# Mutational analysis of a minibinder against a Fis family transcriptional regulator

The target is a Fis family transcriptional regulator from Burkholderiaceae, possibly a single domain of it: MLLPLPAAAVRNRSLKFHACLETVRRGFGQPQHLVELASLMYITWFLQRAGYGDLPLAQFHEAEQYMELANRRGAEKGTWLLDNEGYPSFECLLTLHDQQLSAAPAHAIVSAEDELMRFIDGDSPSPLPAMPA

The starting design is a minibinder of 79 residues: MDFKDIFKSLYKMYSIFKDLPNAPESVKAFIEIIKNAPEYSNIFESFFESILNEEDVDEEIKEVARKLLVKLKELREKQ

Predicted complex (target, then binder):
Amino acid sequence: MLLPLPAAAVRNRSLKFHACLETVRRGFGQPQHLVELASLMYITWFLQRAGYGDLPLAQFHEAEQYMELANRRGAEKGTWLLDNEGYPSFECLLTLHDQQLSAAPAHAIVSAEDELMRFIDGDSPSPLPAMPA
Amino acid sequence: MDFKDIFKSLYKMYSIFKDLPNAPESVKAFIEIIKNAPEYSNIFESFFESILNEEDVDEEIKEVARKLLVKLKELREKQ
């Protein structure tokens, strides 16, 4: 069956990630919110690699870099924020992910989640391929 | 600091807390993560404190978070 997720499941997942980013933007971020946004970033990449979306690779690397800086800031200062440029960067990922949730068959989304779990359990340095020279 | 290592550790902790884990094995796993990454102590503290502040979290889960905060402080004092 190549059907997309049910509309309610799409809305719930989309709301979770959009609410997560807005929580961080408003100054109420916590480590779990950054975990959710990093998960979104990698799942979105896996779905694009599977054929859903066409965001430049450089934008994924930029988002990863903003996440790295946000986590360093959190570890050093206890504040869980993105740099100002990180918010439009993740808004682009959220927009792409919303399109992926609506267009991709359910098995593709499950496969992307499985790829995230393999990264979590593995030794790879990043799911993103290196930028071309 | 390697963001991916922090992300993997926090993802595992967050997944366990969301699903109300088997407490003895979960507490042991959390203690090992804390011991092996003392440079991330402030991140772990913030994570456990955020669990305590959530209204929708069962008191049993909050008690696990409190025990881990005590352990975190003990390990920090030995450093």
């Amino acid at each position: 069956m190549l059907l997309p997720l049910p509309a309610a499941a799409v809305r719930n997942r989309s709301l979770k990630f959009h609410a997560c980013l807005e929580t961080v933007r408003r100054g109420f971020g916590q480590p779990q919110h950054l975990v959710e946004l990093a998960s979104l970033m990698y799942i979105t990449w896996f779905l694009q690699r599977a054929g859903y979306g066409d965001l430049p690779l450089a934008q994924f690397h930029e988002a990863e870099q903003y996440m790295e800086l946000a986590n360093r800031r959190g570890a050093e200062k206890g504040t869980w924020l993105l740099d100002n440029e990180g918010y439009p960067s993740f808004e682009c990922l959220l927009t792409l992910h919303d399109q992926q949730l609506s267009a991709a068959p359910a098995h593709a989304i499950v496969s992307a989640e499985d790829e995230l779990m393999r990264f979590i359990d593995g030794d790879s340095p990043s799911p993103l391929p290196a930028m071309p020279a | 600091m390697d963001f991916k290592d922090i992300f993997k550790s926090l993802y595992k902790m967050y997944s366990i807390f969301k699903d109300l884990p088997n407490a003895p094995e979960s507490v042991k796993a959390f203690i090992e993560i804390i011991k092996n990454a003392p440079e991330y102590s402030n991140i772990f503290e913030s994570f456990f404190e955020s669990i305590l502040n959530e209204e929708d979290v069962d008191e049993e889960i909050k008690e696990v978070a409190r025990k881990l905060l005590v352990k975190l402080k003990e390990l920090r004092e030995k450093q």

The site is largely helical. The binder's first helix lies across a target surface that includes Val35, Ala38, Tyr42, Leu116, Phe119 and Ile120, bordered by Glu36, Glu64 and Glu68. Its third helix meets target Pro31, Gln32, Ala75 and Trp80.

All structures, and all effects of mutation on binding, are computed rather than measured. Each candidate is made from and compared with the parent sequence, the best design up to that point.

## 1. Leu10 to Lys

For binding to the target, Leu10 to Lys is predicted to be harmful. Leu10, in the first helix, packs against target Val35, whereas the lysine candidate cannot be placed on the target with confidence. A charged side chain is probably a poor partner for this nonpolar surface, and leucine is kept.

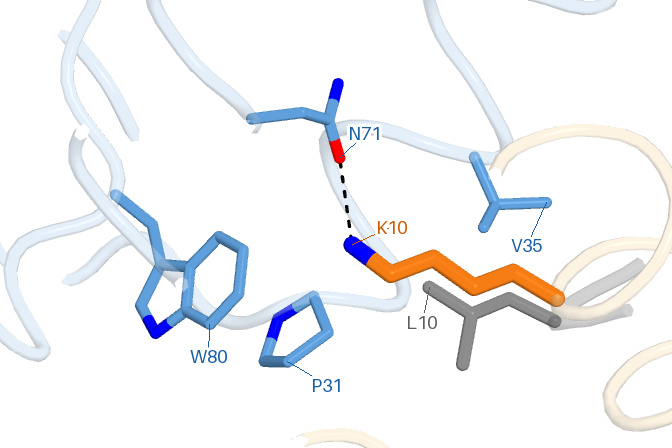
Leu10 to Lys near target Pro31, Val35, Asn71 and Trp80, with the old side chain in gray, the new in orange and target residues in blue. Here and below, any dashes link polar atoms that lie close in one sampled model; the text goes by what most predictions agree on, which may be fewer bonds.

## 2. Lys4 to Pro and Ser46 to Gln

With Lys4 to Pro and Ser46 to Gln, predicted affinity improves over the parent sequence. Lys4 forms salt bridges with target Glu64 and Glu68 and packs against Phe119, Pro125 and Ser126; proline keeps only the last two contacts. In the third helix, Ser46 rests on target Pro31, while the longer glutamine packs against Trp80 and hydrogen bonds to it and to the Gly74 backbone.

Glutamine's reach may supply the gain, or proline may stiffen the start of the first helix, but their contributions cannot be separated. Both mutations are carried forward.

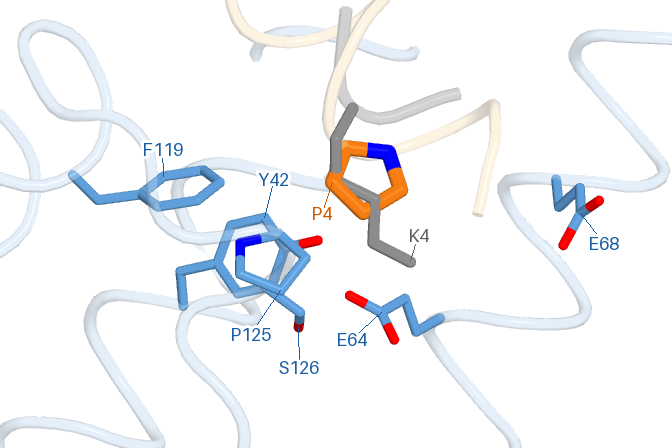
Lys4 to Pro, with target Tyr42, Glu64, Glu68, Phe119, Pro125 and Ser126.

## 3. Phe47 to Leu

Phe47 to Leu is predicted to weaken binding. From the third helix, phenylalanine covers target Pro31 and Gln32, while leucine here reaches only Pro31. Aromatic rings pack well against proline, which may explain the preference. A hydrogen bond gained between binder Glu54 and target Gln32 does not compensate, and Phe47 stays.

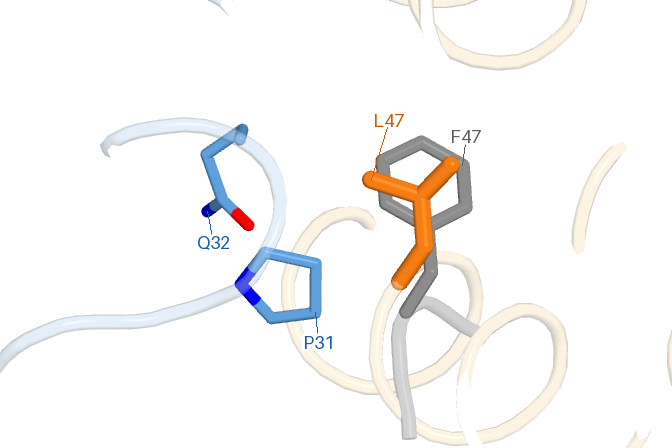
Phe47 to Leu, with target Pro31 and Gln32.

## 4. Tyr14 to Trp and Phe47 to Lys

Together, Tyr14 to Trp and Phe47 to Lys are computed to be detrimental. Tyr14 packs against target Gln32, Val35 and Glu36 and hydrogen bonds to Glu36, while Phe47 covers Pro31 and Gln32. The candidate has no reliable bound structure and is dropped. Tryptophan may be too bulky, or lysine a poor substitute for the ring over Pro31.

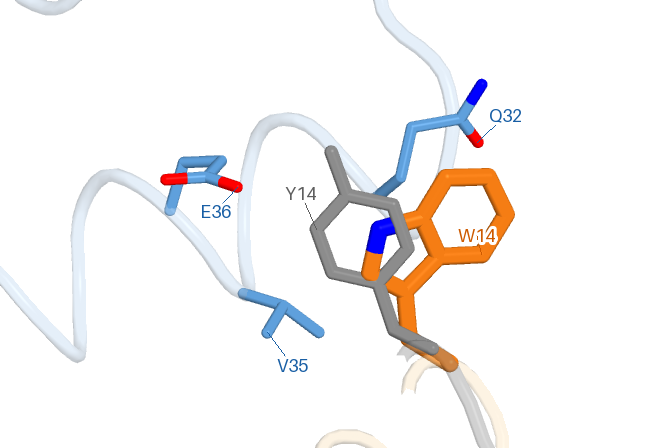
Tyr14 to Trp, with target Gln32, Val35 and Glu36.

## 5. Ile6 to Val

With Ile6 to Val, predicted affinity rises far above that of the parent sequence. Both side chains only graze target Asn71, so direct contact does not account for the gain. Nearby, binder Phe3 acquires a backbone hydrogen bond to target Glu68, suggesting that the loss of one carbon lets the start of the helix seat better. Val6 is carried forward.

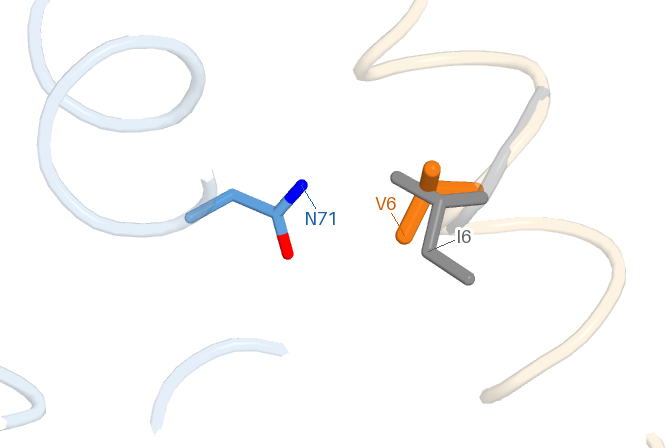
Ile6 to Val, with target Asn71.

## 6. Asp2 to Glu and Lys12 to His

Asp2 to Glu with Lys12 to His is expected to weaken binding greatly. In the parent sequence, Asp2 makes a backbone hydrogen bond to target Glu68 and Lys12 packs against Ile120; the candidate yields no dependable complex. Glutamate may cap the helix less well than aspartate, or histidine may fit Ile120 less well than lysine's flexible chain. Neither is retained.

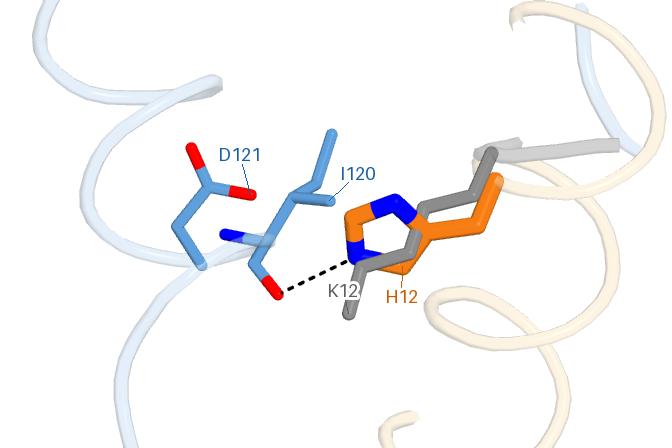
Lys12 to His, with target Ile120 and Asp121.

## 7. Asp2 to Thr and Phe47 to Leu

The combination of Asp2 to Thr and Phe47 to Leu is predicted to be harmful. Thr2 makes no lasting target contact, and the backbone hydrogen bonds from binder positions 2 and 3 to target Glu68 disappear, as does the bond from Tyr14 to target Glu36. Leu47 now touches both target Pro31 and Gln32, so reaching Gln32 is apparently not enough. Leucine was already unfavorable alone, which leaves threonine's share uncertain. The parent sequence stands.

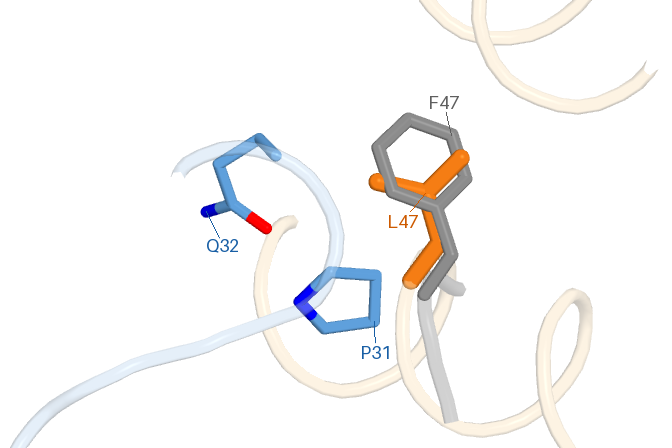
Phe47 to Leu, with target Pro31 and Gln32.

## 8. Ser41 to Trp

With Ser41 to Trp, computed affinity falls far below that of the parent sequence. Ser41 lies in the third helix with no persistent target contact, yet the tryptophan candidate has no well-defined binding mode. Contacts do not explain this, though the large ring could disturb the binder's own fold. Serine is kept.

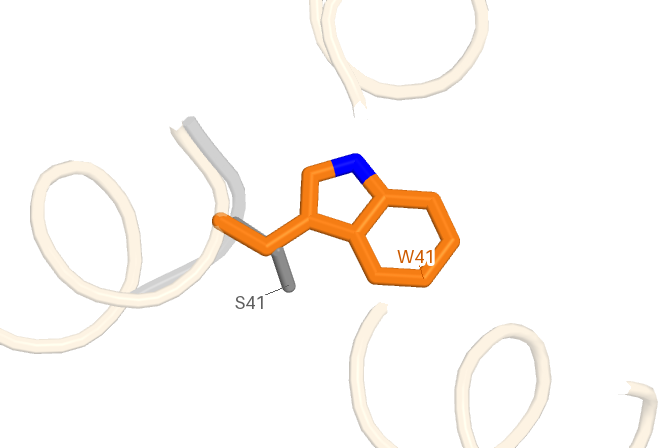
Ser41 to Trp, with no target residue close enough to be drawn.

## 9. Phe3 to Glu and Pro4 to Asp

Phe3 to Glu with Pro4 to Asp is predicted to weaken binding severely. Phe3 packs against target Ala38, Met67, Glu68 and Asn71, and Pro4 against Pro125 and Ser126. The candidate cannot be positioned reliably and is discarded. It trades nonpolar packing for two negative charges near target Glu64 and Glu68, so lost packing and repulsion are both plausible causes.

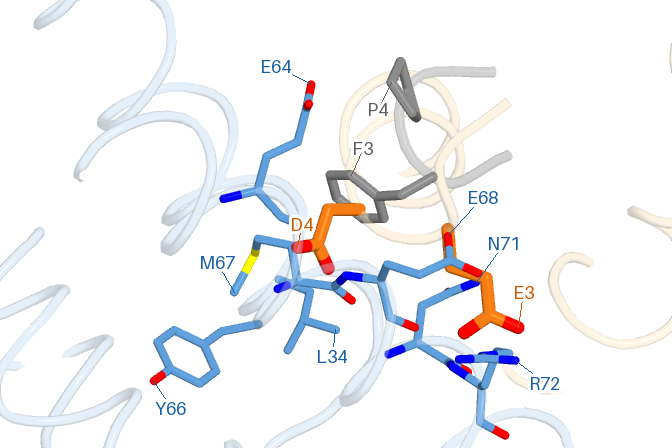
Phe3 to Glu and Pro4 to Asp, with the candidate laid onto the parent's pose near target Leu34, Glu64, Met67, Glu68 and Asn71.

## 10. Asp5 to Glu

For modelled binding, Asp5 to Glu is very harmful. Asp5, in the first helix, has no stable target contact, and glutamate merely brushes target Ser124. Elsewhere, binder Gln46 loses a hydrogen bond to the backbone of target Ala75. These small differences do not explain so large a loss from a mutation that preserves charge. Aspartate remains.

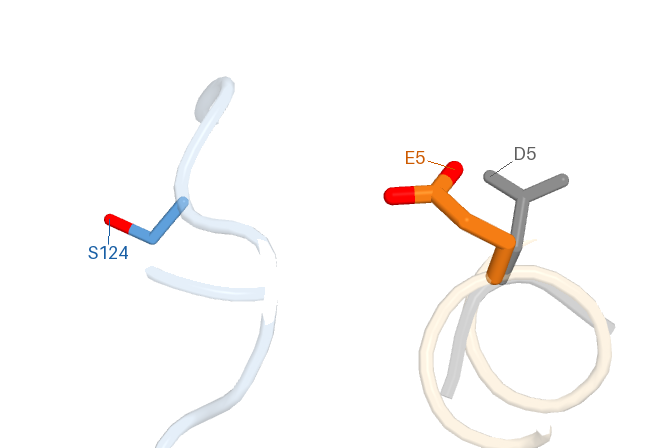
Asp5 to Glu, with target Ser124.

## 11. Leu10 to Phe and Glu54 to Ala

With Leu10 to Phe and Glu54 to Ala, predicted affinity drops steeply from the parent sequence. Leu10 packs against target Val35, whereas Glu54, in a loop, scarcely reaches Gln32. No confident complex emerges, and the pair is rejected. Crowding by the ring at position 10 seems the likelier cause, although Glu54 to Ala is not tested alone.

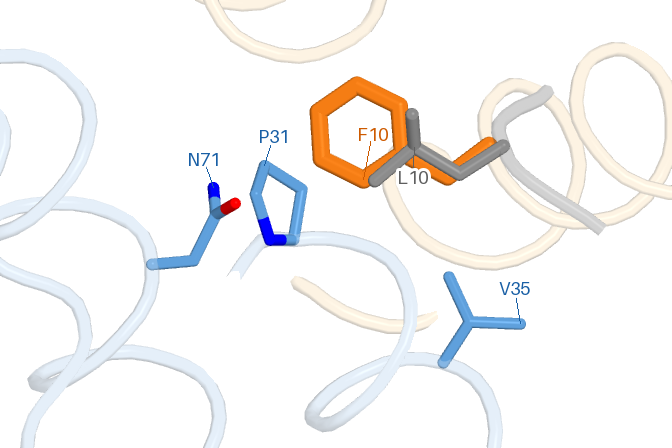
Leu10 to Phe, with target Pro31, Val35 and Asn71.

## 12. Val6 to Asn and Phe7 to Thr

Val6 to Asn with Phe7 to Thr is computed to weaken binding markedly. Val6 only grazes target Asn71, but Phe7 sits among target Val35, Ala38, Ser39, Tyr42, Leu116, Phe119 and Ile120. The candidate has no credible bound arrangement. Threonine probably leaves this hydrophobic pocket underfilled, though asparagine, a poor helix former, may contribute. Both mutations are discarded.

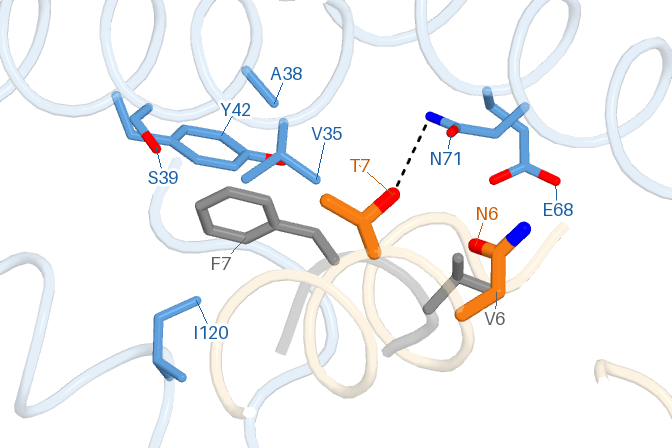
Phe7 to Thr and Val6 to Asn, with target Val35, Ala38, Ser39, Tyr42, Glu68, Asn71 and Ile120.

## 13. Phe3 to His

Phe3 to His is predicted to be highly detrimental to binding. Phenylalanine packs against target Ala38, Met67, Glu68 and Asn71, but histidine holds no consistent contact, and neighboring Pro4 loses its packing on target Pro125 and Ser126. As with glutamate earlier, a more polar residue seems unable to anchor this end of the helix, even when it has an aromatic ring. Phe3 is kept.

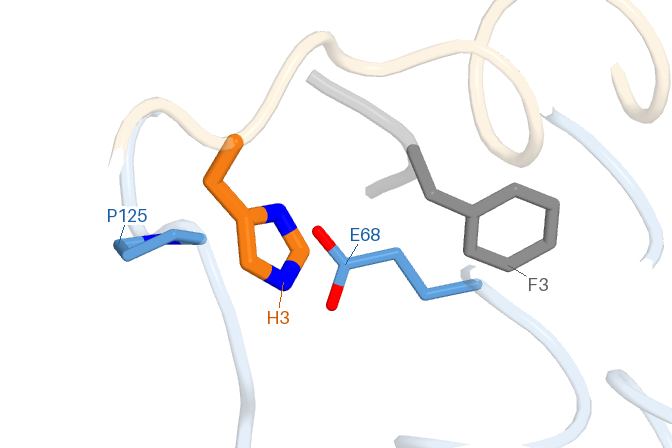
Phe3 to His, with the parent binder laid onto the new pose near target Glu68 and Pro125.

## 14. Val6 to Tyr and Lys8 to Ile

With Val6 to Tyr and Lys8 to Ile, expected affinity is greatly diminished relative to the parent sequence. Lys8 lays its chain along target Phe119 and Ile120 and hydrogen bonds to the backbone of Gly122 and Ser124. Isoleucine has no side-chain donor for these bonds, while tyrosine adds bulk beside target Asn71, where valine outperformed isoleucine. Either could explain why the candidate cannot be placed confidently, and neither is kept.

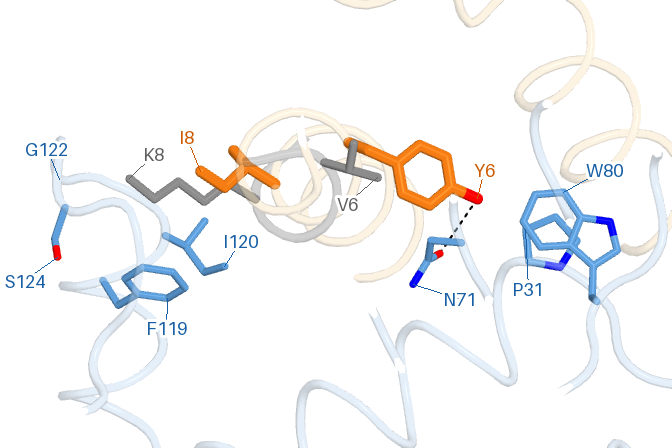
Lys8 to Ile and Val6 to Tyr, with target Pro31, Asn71, Trp80, Phe119, Ile120, Gly122 and Ser124.

## 15. Glu25 to Lys

Glu25 to Lys is predicted to weaken binding substantially. Position 25 lies in the second helix, and neither residue keeps contact with the target, so the interface offers no explanation. The charge reversal might unsettle the binder itself. Glutamate is retained.

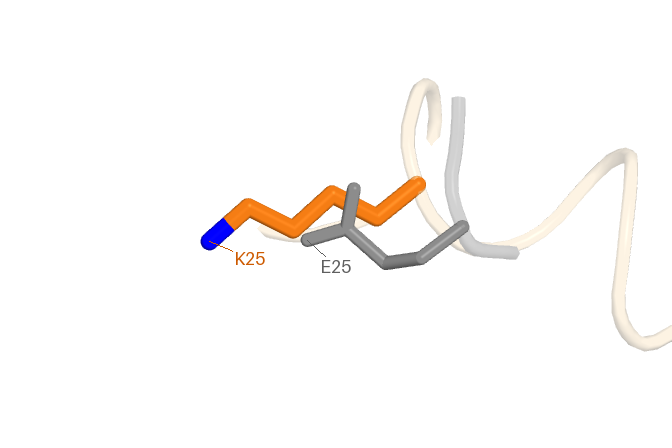
Glu25 to Lys, with no target residue close enough to be drawn.

## 16. Leu52 to Ala

For binding to the target, Leu52 to Ala is predicted to be beneficial. Neither side chain at this third-helix position engages the target steadily. Elsewhere, binder Lys18 gains a salt bridge to target Glu36, while Gln46 loses its hydrogen bond to the backbone of target Ala75. The smaller residue may let the helices settle differently. Ala52 is carried forward.

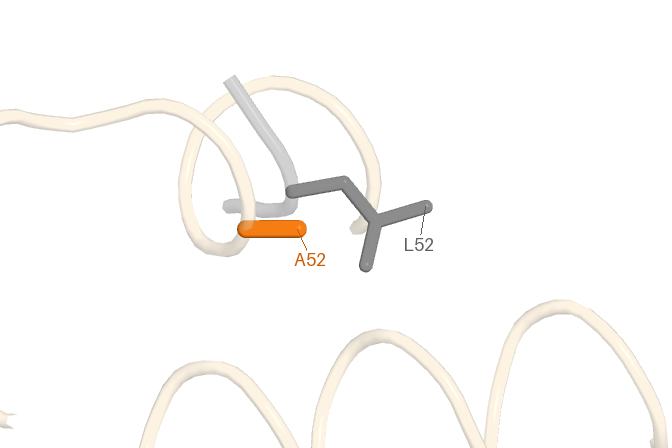
Leu52 to Ala, with no target residue close enough to be drawn.

## 17. Leu20 to Ala and Ala29 to Lys

With Leu20 to Ala and Ala29 to Lys, modelled affinity improves over the parent sequence. Position 20 lies in a loop and position 29 in the second helix, and neither has a stable target contact before or after. The only contact change is that binder Tyr14 stops packing on target Val35, which does not explain the gain. Both mutations are adopted, with their separate effects unknown.

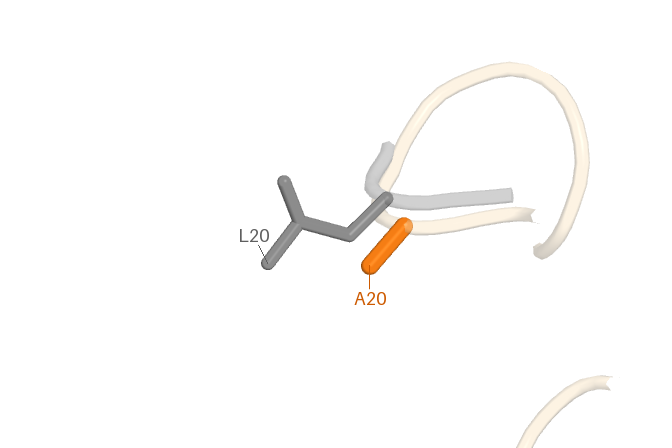
Leu20 to Ala, with no target residue close enough to be drawn.

## 18. Tyr14 to Leu

Tyr14 to Leu leaves predicted binding essentially unchanged. Tyrosine packs against target Gln32 and Glu36, while leucine packs against Gln32 and Val35. One packing contact appears to substitute for the other, suggesting that neither the ring nor its hydroxyl is essential here. With no clear gain, tyrosine stays.

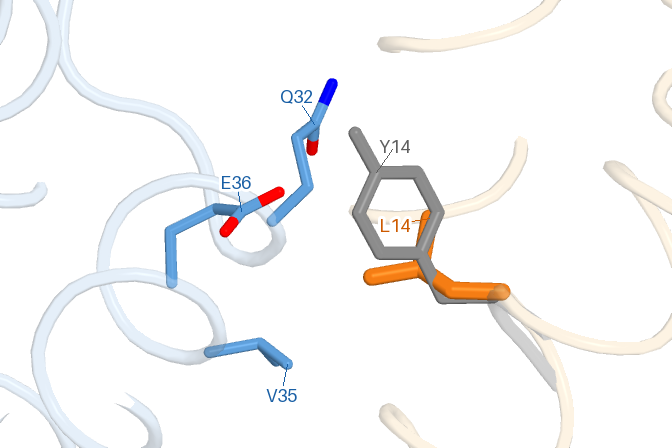
Tyr14 to Leu, with target Gln32, Val35 and Glu36.

## The final design and the preferences of the site

The best design is candidate 17: MDFPDVFKSLYKMYSIFKDAPNAPESVKKFIEIIKNAPEYSNIFEQFFESIANEEDVDEEIKEVARKLLVKLKELREKQ

It carries Lys4 to Pro, Ile6 to Val, Leu20 to Ala, Ala29 to Lys, Ser46 to Gln and Leu52 to Ala. Its interface is modelled with confidence, and its predicted binding is far better than that of the starting design.

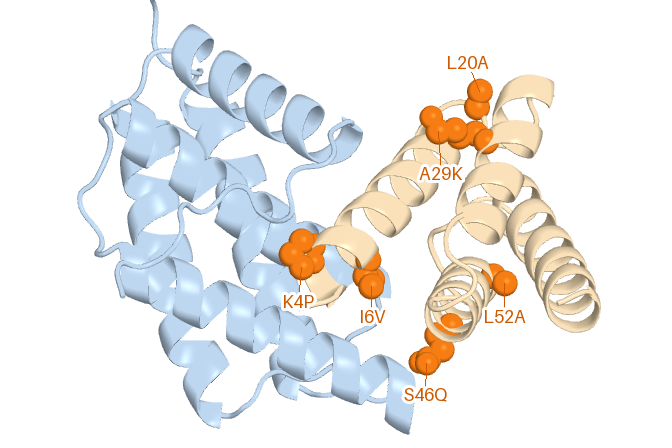
The final complex, with the target in pale blue, the binder in pale orange and side chains that differ from the start as orange spheres.

The predictions favor a first helix with a nonpolar face: Phe3 against target Ala38 and Met67, Phe7 in the pocket bounded by Tyr42, Leu116 and Phe119, and Leu10 on Val35. Binder Tyr11, never varied, extends this face to target Met117 and Ile120. Valine is preferred at position 6, and position 14 accepts tyrosine or leucine. Around this core, binder Lys8 donates hydrogen bonds to the backbone of target Gly122 and Ser124, and Lys18 pairs with Glu36. On the third helix, the favored arrangement is aromatic Phe47 over target Pro31 and a long polar side chain, Gln46, reaching Gly74 and Trp80, although Gln46 is tested only together with Pro4.

The predictions disfavor polar or charged replacements at binder positions 3 and 10 and leucine at 47. On the weaker evidence of paired mutations, they also disfavor a small residue at 7, extra bulk at 6 or 10, the loss of Lys8, and new negative charge near target Glu64 and Glu68. Positions with little or no target contact cannot be assumed free to vary: the modelled interface fares best with Asp5, Glu25 and Ser41 left in place, and with alanine at 52.